Engineer: The target is a DUF86 domain-containing protein from unclassified Candidatus Micrarchaeota, possibly just one domain of it.

Its sequence is: MKLDSPLFRLKHILERIEMIDLFMDCVSKKEFMENREKQEAVLRCFEIIGEAVNQLSKEFTKKHARVDWSNSVGLRIRAAHLYYSIDWNIVWDSYKNALPQFKQQIEKIIAEEENKT

The starting design, a 92-residue minibinder, is: QKSLLSKKKLLKFRIFFLKVISEGGLSEEEKEEGLKEMAAAGSDAEALYQVMAKWYAMRQRAAAEAAGEEFTDEEFEEELAIFRSMRKNRNQ

Backbone model:
């Protein structure tokens, strides 16, 4: 078990994405916009995803360059929160319209990496 | 009155928990304890989120320590807080 390997780190990223999906299951945009605790929890999950992406080695991200890692949803939200007051519409849009594609990209890479062993 | 998770969400929740408890640095004794606590929570949403919060935070700390990284009490409390915020009807 290599807990600091790129594959393990990707599995952790996927797990955090799945956590967002669990948290937001059956949650409407209206409910999200009116619930500060859900907003803050989802934001923290995105930030954790962004930090995990930031910790991937340059060698690994170059190997999987089909993913635009520097503009990935987690890193975009992390950067926005660092420099600005957060816009919760952007967090909602990221969950709704960006996160599913990122999830699929992560799943594909995990499958590819597991097939090499 | 207790809030209950739907059958479909309960299944997703339990599958996610099994992944969490099995993938990391938790001892076999800890895994057994976590599984017992999850089973005891039944479909009670509050109990399920509390058990998840505890064991996810513990797994994160165990994984960090196995990787040679320190996992602070502050980081542990942050993980607990995320799951506590996931409960339905937790509004201000």
């Amino acid at each position: 078990m290599k807990l600091d390997s790129p594959l393990f780190r990707l599995k952790h990223i996927l797990e955090r994405i799945e956590m967002i999906d669990l948290f937001m299951d059956c949650v409407s945009k209206k409910e999200f916009m009116e619930n500060r605790e859900k907003q803050e929890a989802v934001l923290r999950c995105f930030e954790i995803i962004g930090e995990a992406v930031n910790q991937l080695s340059k060698e690994f991200t170059k190997k999987h360059a089909r993913v635009d890692w520097s503009n990935s949803v987690g890193l975009r939200i992390r950067a926005a929160h660092l420099y600005y007051s957060i816009d919760w519409n952007i967090v909602w849009d990221s969950y709704k319209n960006a996160l599913p594609q990122f999830k699929q990209q992560i799943e594909k890479i995990i499958a590819e990496e597991e097939n090499k062993t | 009155q207790k809030s209950l998770l739907s059958k479909k969400k309960l299944l997703k929740f339990r599958i996610f928990f099994l992944k969490v408890i099995s993938e990391g640095g938790l001892s076999e004794e800890e895994k057994e304890e976590g599984l017992k606590e999850m089973a005891a929570a039944g479909s009670d949403a509050e109990a399920l989120y509390q058990v998840m919060a505890k064991w996810y935070a513990m797994r994160q700390r165990a994984a960090a320590e196995a990787a040679g990284e320190e996992f602070t009490d502050e980081e542990f409390e942050e993980e607990l807080a995320i799951f506590r915020s996931m409960r339905k009807n937790r509004n201000q």

What is the site like?

Analyst: It is a mostly helical surface, where the target's hydrophobic Met19, Leu22 and Phe23 lie among charged residues such as Glu15, Arg16, Glu18, Glu37 and Arg44. The binder meets it with helices 1, 3 and 4. All the structures and outcomes here are computed, and none is measured.

Engineer: Each design makes swaps in the parent sequence, meaning the best binder so far. What does Tyr56→Phe + Glu79→Asp + Arg90→Lys do?

Analyst: Computed binding goes down. Without its hydroxyl, position 56 on helix 3 loses the hydrogen bond to the target's Glu15. The shorter Asp79 on helix 4 pairs with target Arg44 instead of Arg16, and the pose shifts. Loop position 90 has little contact either way, so the other swaps are likelier causes.

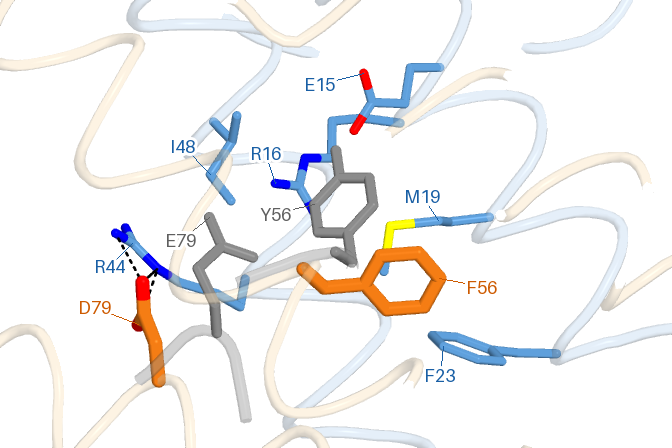
Tyr56→Phe and Glu79→Asp near target Glu15, Arg16 and Arg44, with old side chains gray, new ones orange and target residues blue. These views use one predicted model apiece and draw its polar contacts as dashes; a bond that most other predictions lack is treated as absent in the text.

Engineer: How about Lys12→Arg + Glu78→Lys + Ile82→Val?

Analyst: Predicted affinity holds about level, and the parent sequence stays. On helix 1, Arg12 gains a salt bridge to the target's Asp25 and rests against its Leu22. On helix 4, Lys78 gives up the salt bridge to target Arg44, while Val82 trades side-chain contact with that arginine for a backbone hydrogen bond. The pose moves, and gains may offset losses.

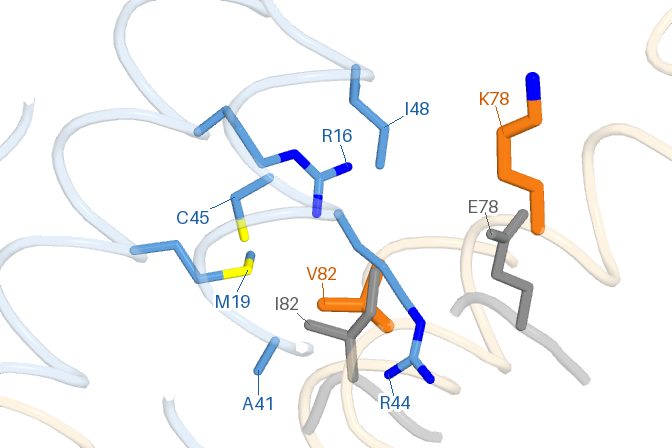
Ile82→Val and Glu78→Lys beside target Ala41, Arg44 and Ile48.

Engineer: What comes of Ser22→Phe + Ser85→Glu + Met86→Asn?

Analyst: Predicted affinity decreases. On helix 4, Glu85 puts a negative charge near the target's Glu37 and Glu40. Asn86 hydrogen-bonds to target Lys38 but lacks the methionine's hydrophobic contact with target Phe23. Either could be costly, whereas binder position 22 makes no lasting contact before or after.

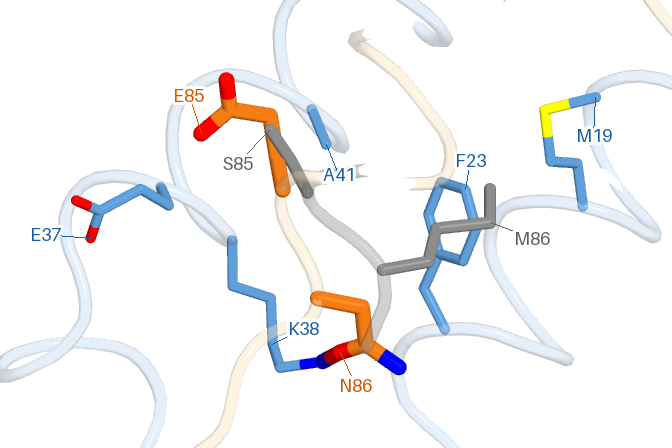
Met86→Asn and Ser85→Glu near target Phe23, Glu37 and Lys38.

Engineer: And Tyr56→Met + Glu79→Lys + Ser85→Gln?

Analyst: Computed binding goes down sharply, and the binder cannot be placed reliably. In the parent, Tyr56 hydrogen-bonds to the target's Glu15 and Arg16, Glu79 pairs with that same arginine, and Ser85 touches target Glu37. Methionine lacks the hydroxyl and lysine reverses the charge, so the grip around Arg16 plausibly suffers.

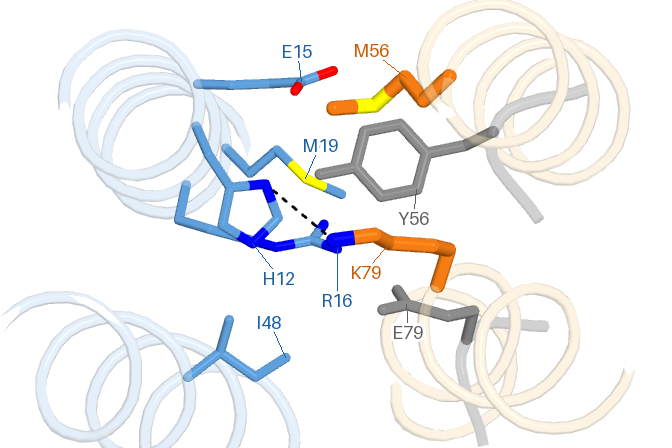
Tyr56→Met and Glu79→Lys with target Glu15, Arg16 and Met19.

Engineer: What about Lys9→Tyr + Glu78→Asn + Ile82→Ser?

Analyst: Predicted affinity decreases steeply, with no dependable pose. The parent's Lys9, on helix 1, hydrogen-bonds to the backbone of target Leu22, while Glu78 and Ile82 lie against target Arg44. Since an earlier design tolerates lysine at 78, I suspect the loss of Lys9 or of hydrophobic bulk at 82.

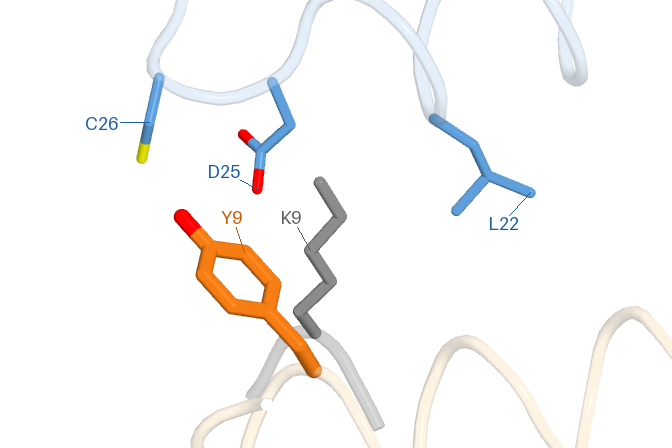
Lys9→Tyr, overlaid on the parent's pose, near target Leu22, Asp25 and Cys26.

Engineer: How does Phe13→Val + Ser27→Thr + Ala67→Leu fare?

Analyst: Computed binding goes up by a large margin, and this becomes the parent sequence. On helix 3, Ala67 only grazes the target's Leu3, but leucine reaches its Ser5, Phe8 and Arg9. On helix 1, Val13 settles against target Leu22, which the phenylalanine merely brushes. Thr27, in a loop, stays off the interface. The binder's Ala63 also gains contact with target Phe8. Broader hydrophobic contact is a likely reason, though no single swap can take the credit.

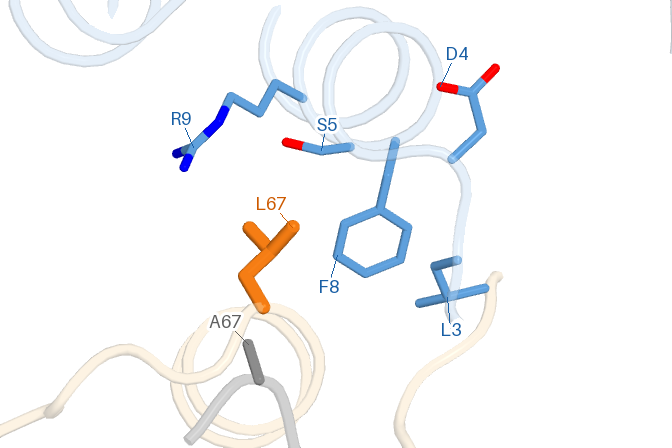
Ala67→Leu among target Leu3, Ser5, Phe8 and Arg9.

Engineer: From that parent, what does Lys9→Ser + Arg59→Gln + Met86→Asn give?

Analyst: A large decrease in predicted affinity, and no trustworthy placement. The parent's Met86 now nestles among the target's Met19, Ile20, Phe23, Ala41 and Val42, a poor setting for polar asparagine. Gln59 on helix 3 cannot keep the arginine's salt bridge to target Glu15, and Ser9 is probably too short to reach the backbone of target Leu22.

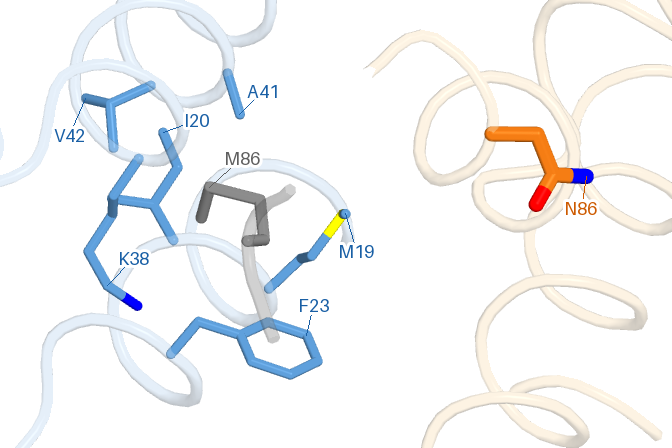
Met86→Asn, overlaid on the parent's pose, among target Met19, Ile20, Phe23, Ala41 and Val42.

Engineer: Take Phe16→Tyr + Lys19→Asp + Gly24→Met.

Analyst: Computed binding goes far down, and the pose is uncertain. On the parent's helix 1, Phe16 lies across the target's Glu15, Glu18, Met19 and Leu22, and Lys19 pairs with Glu18. Aspartate would turn that attraction into repulsion, and an added hydroxyl at 16 may fit badly. Gly24, in a loop, hardly meets the target.

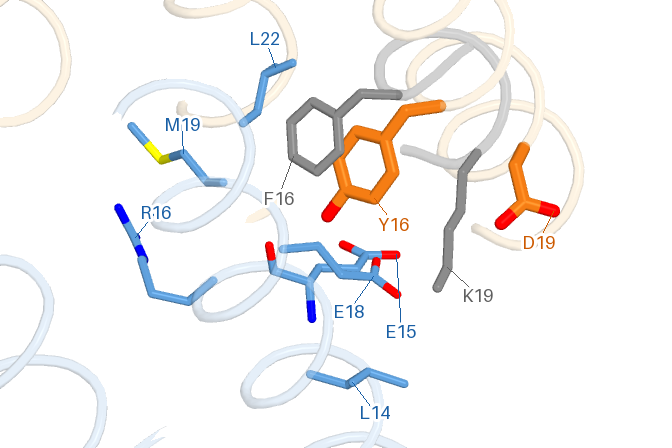
Phe16→Tyr and Lys19→Asp, overlaid on the parent's pose, beside target Glu15, Glu18, Met19 and Leu22.

Engineer: What happens with Phe16→Val + Tyr56→Ile + Arg59→His?

Analyst: Predicted affinity decreases greatly. Of the surface that Phe16 covers, valine keeps only target Leu22. Ile56 still touches target Met19 but loses Arg16, and His59 offers target Glu15 a hydrogen bond in place of a salt bridge. The pose shifts, and the smaller side chains seem to leave the middle of the site underfilled.

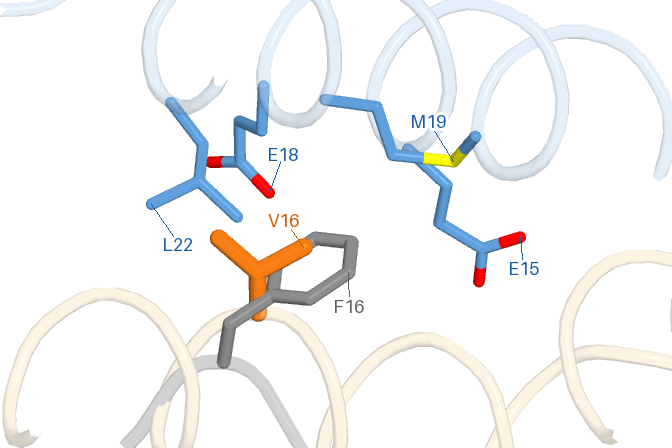
Phe16→Val facing target Glu15, Glu18, Met19 and Leu22.

Engineer: And Ser85→His + Lys88→Asn + Arg90→His?

Analyst: Computed binding goes down. His85 touches the target's Glu37 much as serine does. However, Lys88 on helix 4 forms a salt bridge with Glu37, and Arg90 forms one with target Glu34, while neither replacement holds a contact. This acidic stretch appears to prefer long, positive partners.

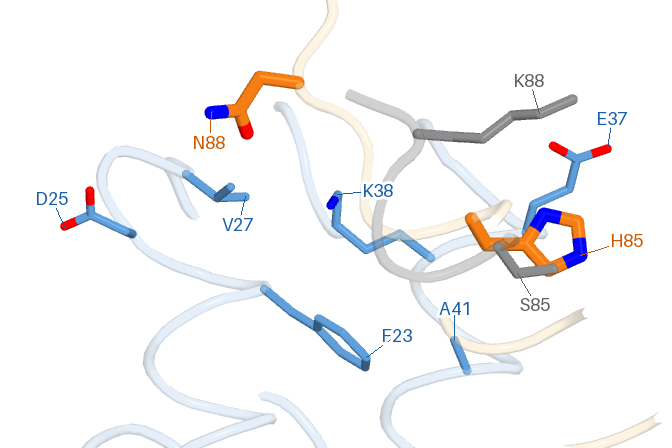
Ser85→His and Lys88→Asn near target Glu37, Lys38 and Ala41.

Engineer: Where does Glu78→Gln + Glu79→Val + Phe83→Ile land?

Analyst: Predicted affinity decreases markedly, leaving no reliable model of the complex. The swaps remove the helix 4 charges that pair with the target's Arg44 and Arg16, along with the ring that rests on its Met19 and Phe23. Given the earlier tolerance at 78, positions 79 and 83 are the stronger suspects.

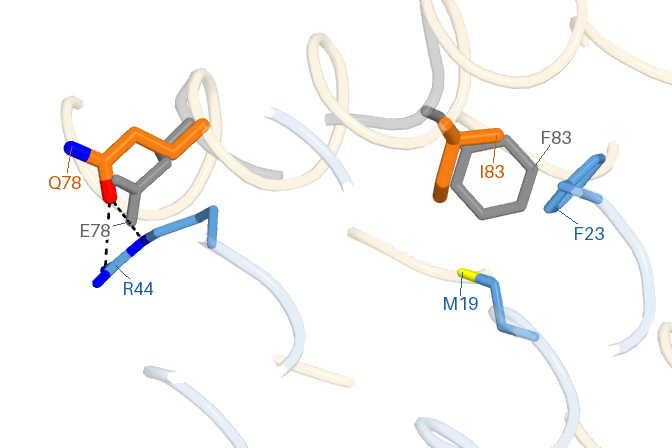
Phe83→Ile and Glu78→Gln with target Met19, Phe23 and Arg44.

Engineer: What of Tyr56→Glu + Glu78→Asp + Arg90→His?

Analyst: Computed binding goes down a long way. Glu56 gains a salt bridge to the target's Arg16, but sits near the like-charged Glu15 and loses Met19. Asp78 no longer pairs with target Arg44, His90 loses target Glu34, and the pose shifts. Tyrosine probably suits this mixed patch because it supplies a ring and a hydrogen bond without a charge.

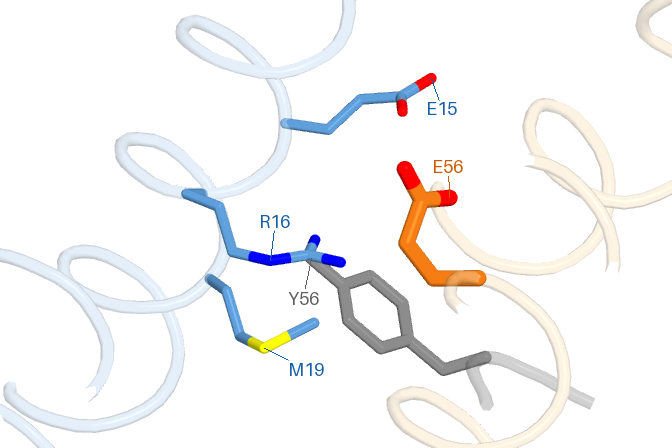
Tyr56→Glu against target Glu15, Arg16 and Met19.

Engineer: How about Phe16→Asn + Ile82→Tyr + Phe83→Tyr?

Analyst: Predicted affinity decreases heavily, and no convincing pose emerges. The parent's Phe16 and Phe83 both touch the target's Met19, and these swaps make that hydrophobic contact more polar. Tyr82 may also be too bulky beside target Arg44. The effects cannot be separated.

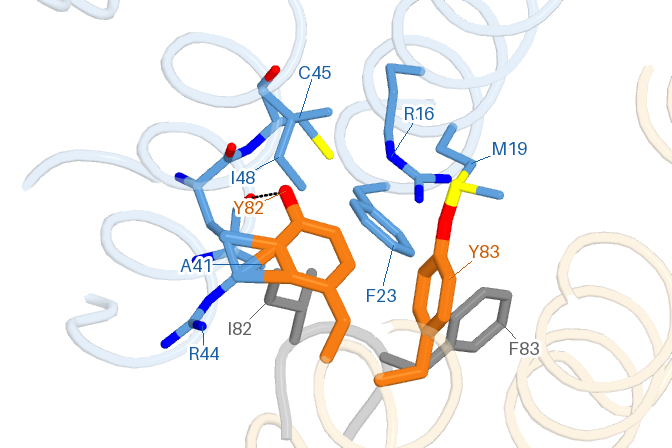
Ile82→Tyr and Phe83→Tyr near target Met19, Phe23 and Arg44.

Engineer: What does Gly24→Ser + Glu69→Asp + Ser85→Thr do?

Analyst: Computed binding goes down. Asp69, in a loop, keeps the salt bridge to the target's Arg9, Thr85 still meets target Glu37, and Ser24 loses only a faint touch on target Phe8. Elsewhere, the binder's Tyr56 switches its hydrogen bond from target Arg16 to Glu15. The contacts offer no clear explanation.

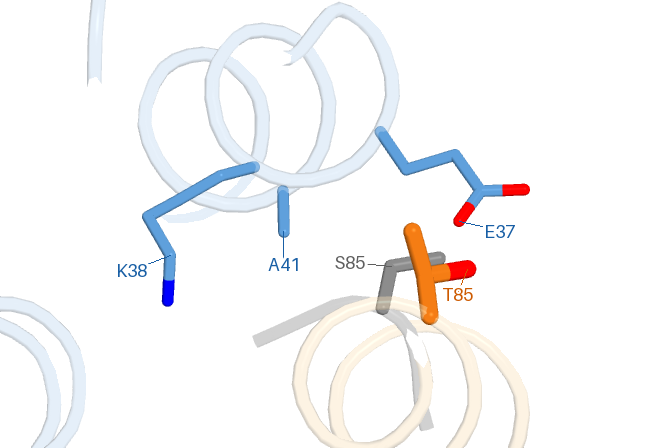
Ser85→Thr beside target Glu37, Lys38 and Ala41.

Engineer: And Gly34→Ala + Ala63→Ile + Leu67→Arg?

Analyst: Predicted affinity increases, making this the parent sequence. On helix 3, Ile63 keeps the contact with the target's Phe8 and extends to its His12. Arg67 leaves Phe8 but lies along target Leu3, Asp4 and Arg9, hydrogen-bonding to His12 and the backbone of Leu3. These gains may outweigh its closeness to the positive Arg9. Ala34 makes no target contact, though it could steady helix 2.

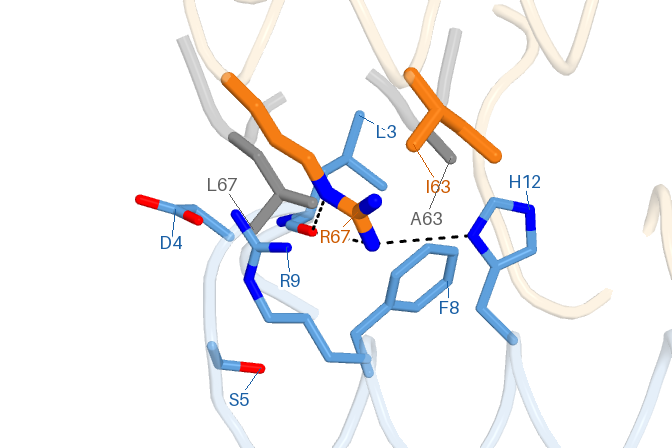
Leu67→Arg and Ala63→Ile among target Leu3, Asp4, Phe8, Arg9 and His12.

Engineer: Building on that, what about Gln60→Glu + Ala66→Glu + Arg67→Leu?

Analyst: Computed binding goes down. Leu67 still touches the target's Leu3 and Asp4 but cannot make the arginine's hydrogen bonds. Also on helix 3, Glu60 gains a salt bridge to target Arg16, yet replaces a hydrogen bond to Glu15 with a like-charge approach. Glu66 meets target Leu3 as alanine does. This fits a useful role for Arg67 without isolating it.

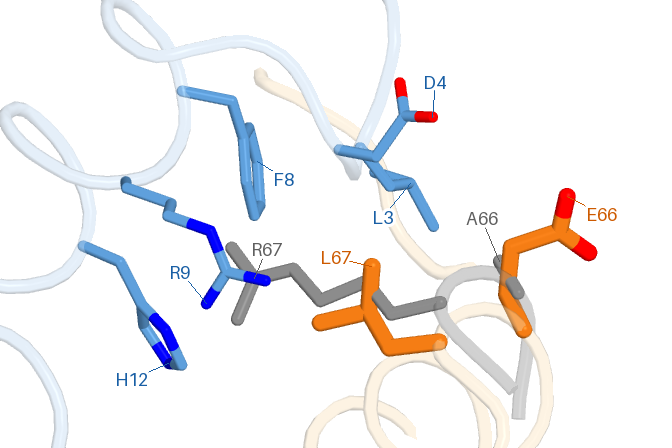
Arg67→Leu and Ala66→Glu near target Leu3, Asp4, Arg9 and His12.

Engineer: What comes of Lys9→Arg + Arg61→Lys + Ile82→Val?

Analyst: Predicted affinity is essentially unchanged, so the parent sequence stands. Arg9 of the binder keeps the hydrogen bond to the backbone of target Leu22, though not that to Phe23. Val82 retains the target's Phe23 and Arg44 and adds Ala41, while position 61 stays clear of the target. These swaps preserve each side chain's character, which may be why they are tolerated.

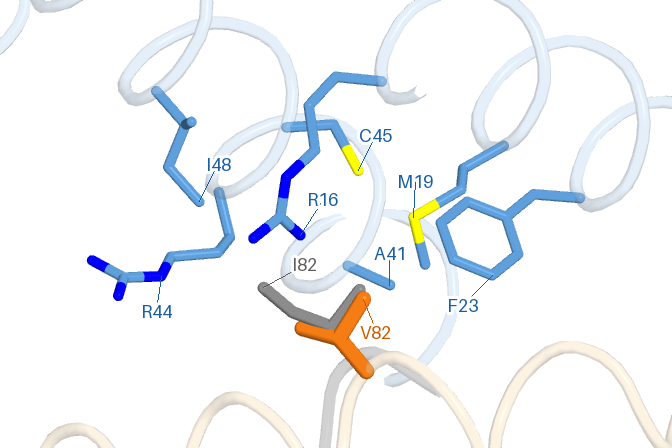
Ile82→Val near target Phe23, Ala41 and Arg44.

Engineer: Which design is best overall?

Analyst: The one carrying Phe13→Val + Ser27→Thr + Gly34→Ala + Ala63→Ile + Ala67→Arg. Its predicted affinity is far above the start's, and its interface is modelled with confidence.

Its sequence is: QKSLLSKKKLLKVRIFFLKVISEGGLTEEEKEEALKEMAAAGSDAEALYQVMAKWYAMRQRAIAEARGEEFTDEEFEEELAIFRSMRKNRNQ

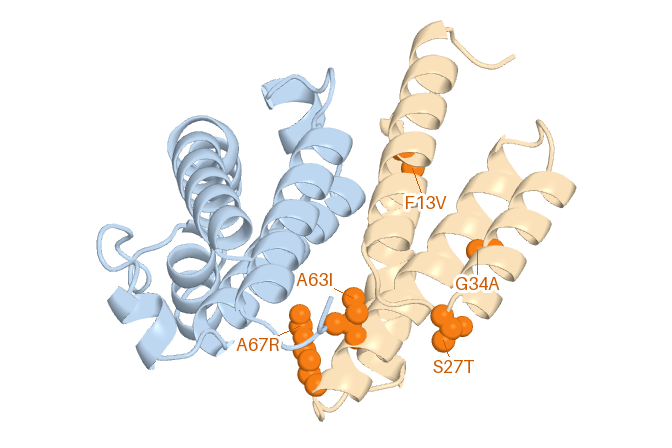
The whole final complex, with the target pale blue, the binder pale orange and side chains that differ from the start as orange spheres.

Engineer: So what does this target want from a binder?

Analyst: The predictions favor hydrophobic cover for the target's Met19, Leu22 and Phe23, supplied by the binder's Phe16, Phe83 and Met86, with isoleucine or valine at 82. Tyr56 suits the border between that patch and target Glu15 and Arg16. They also favor extending helix 3's contact toward the target's N-terminus, with a branched hydrophobic residue at 63 and leucine or, apparently better, arginine at 67.

Around the edge, they favor complementary charges: Lys19 for target Glu18, Arg59 for Glu15, Lys88 for Glu37 and Glu79 for Arg16. Binder position 9 seems to need lysine or arginine to reach the target's backbone, while 78 looks more forgiving. They disfavor shrinking the central rings, making the hydrophobic contacts polar, and placing acids beside target Glu15, Glu18 or Glu37. Because the swaps come in groups, each preference remains an inference.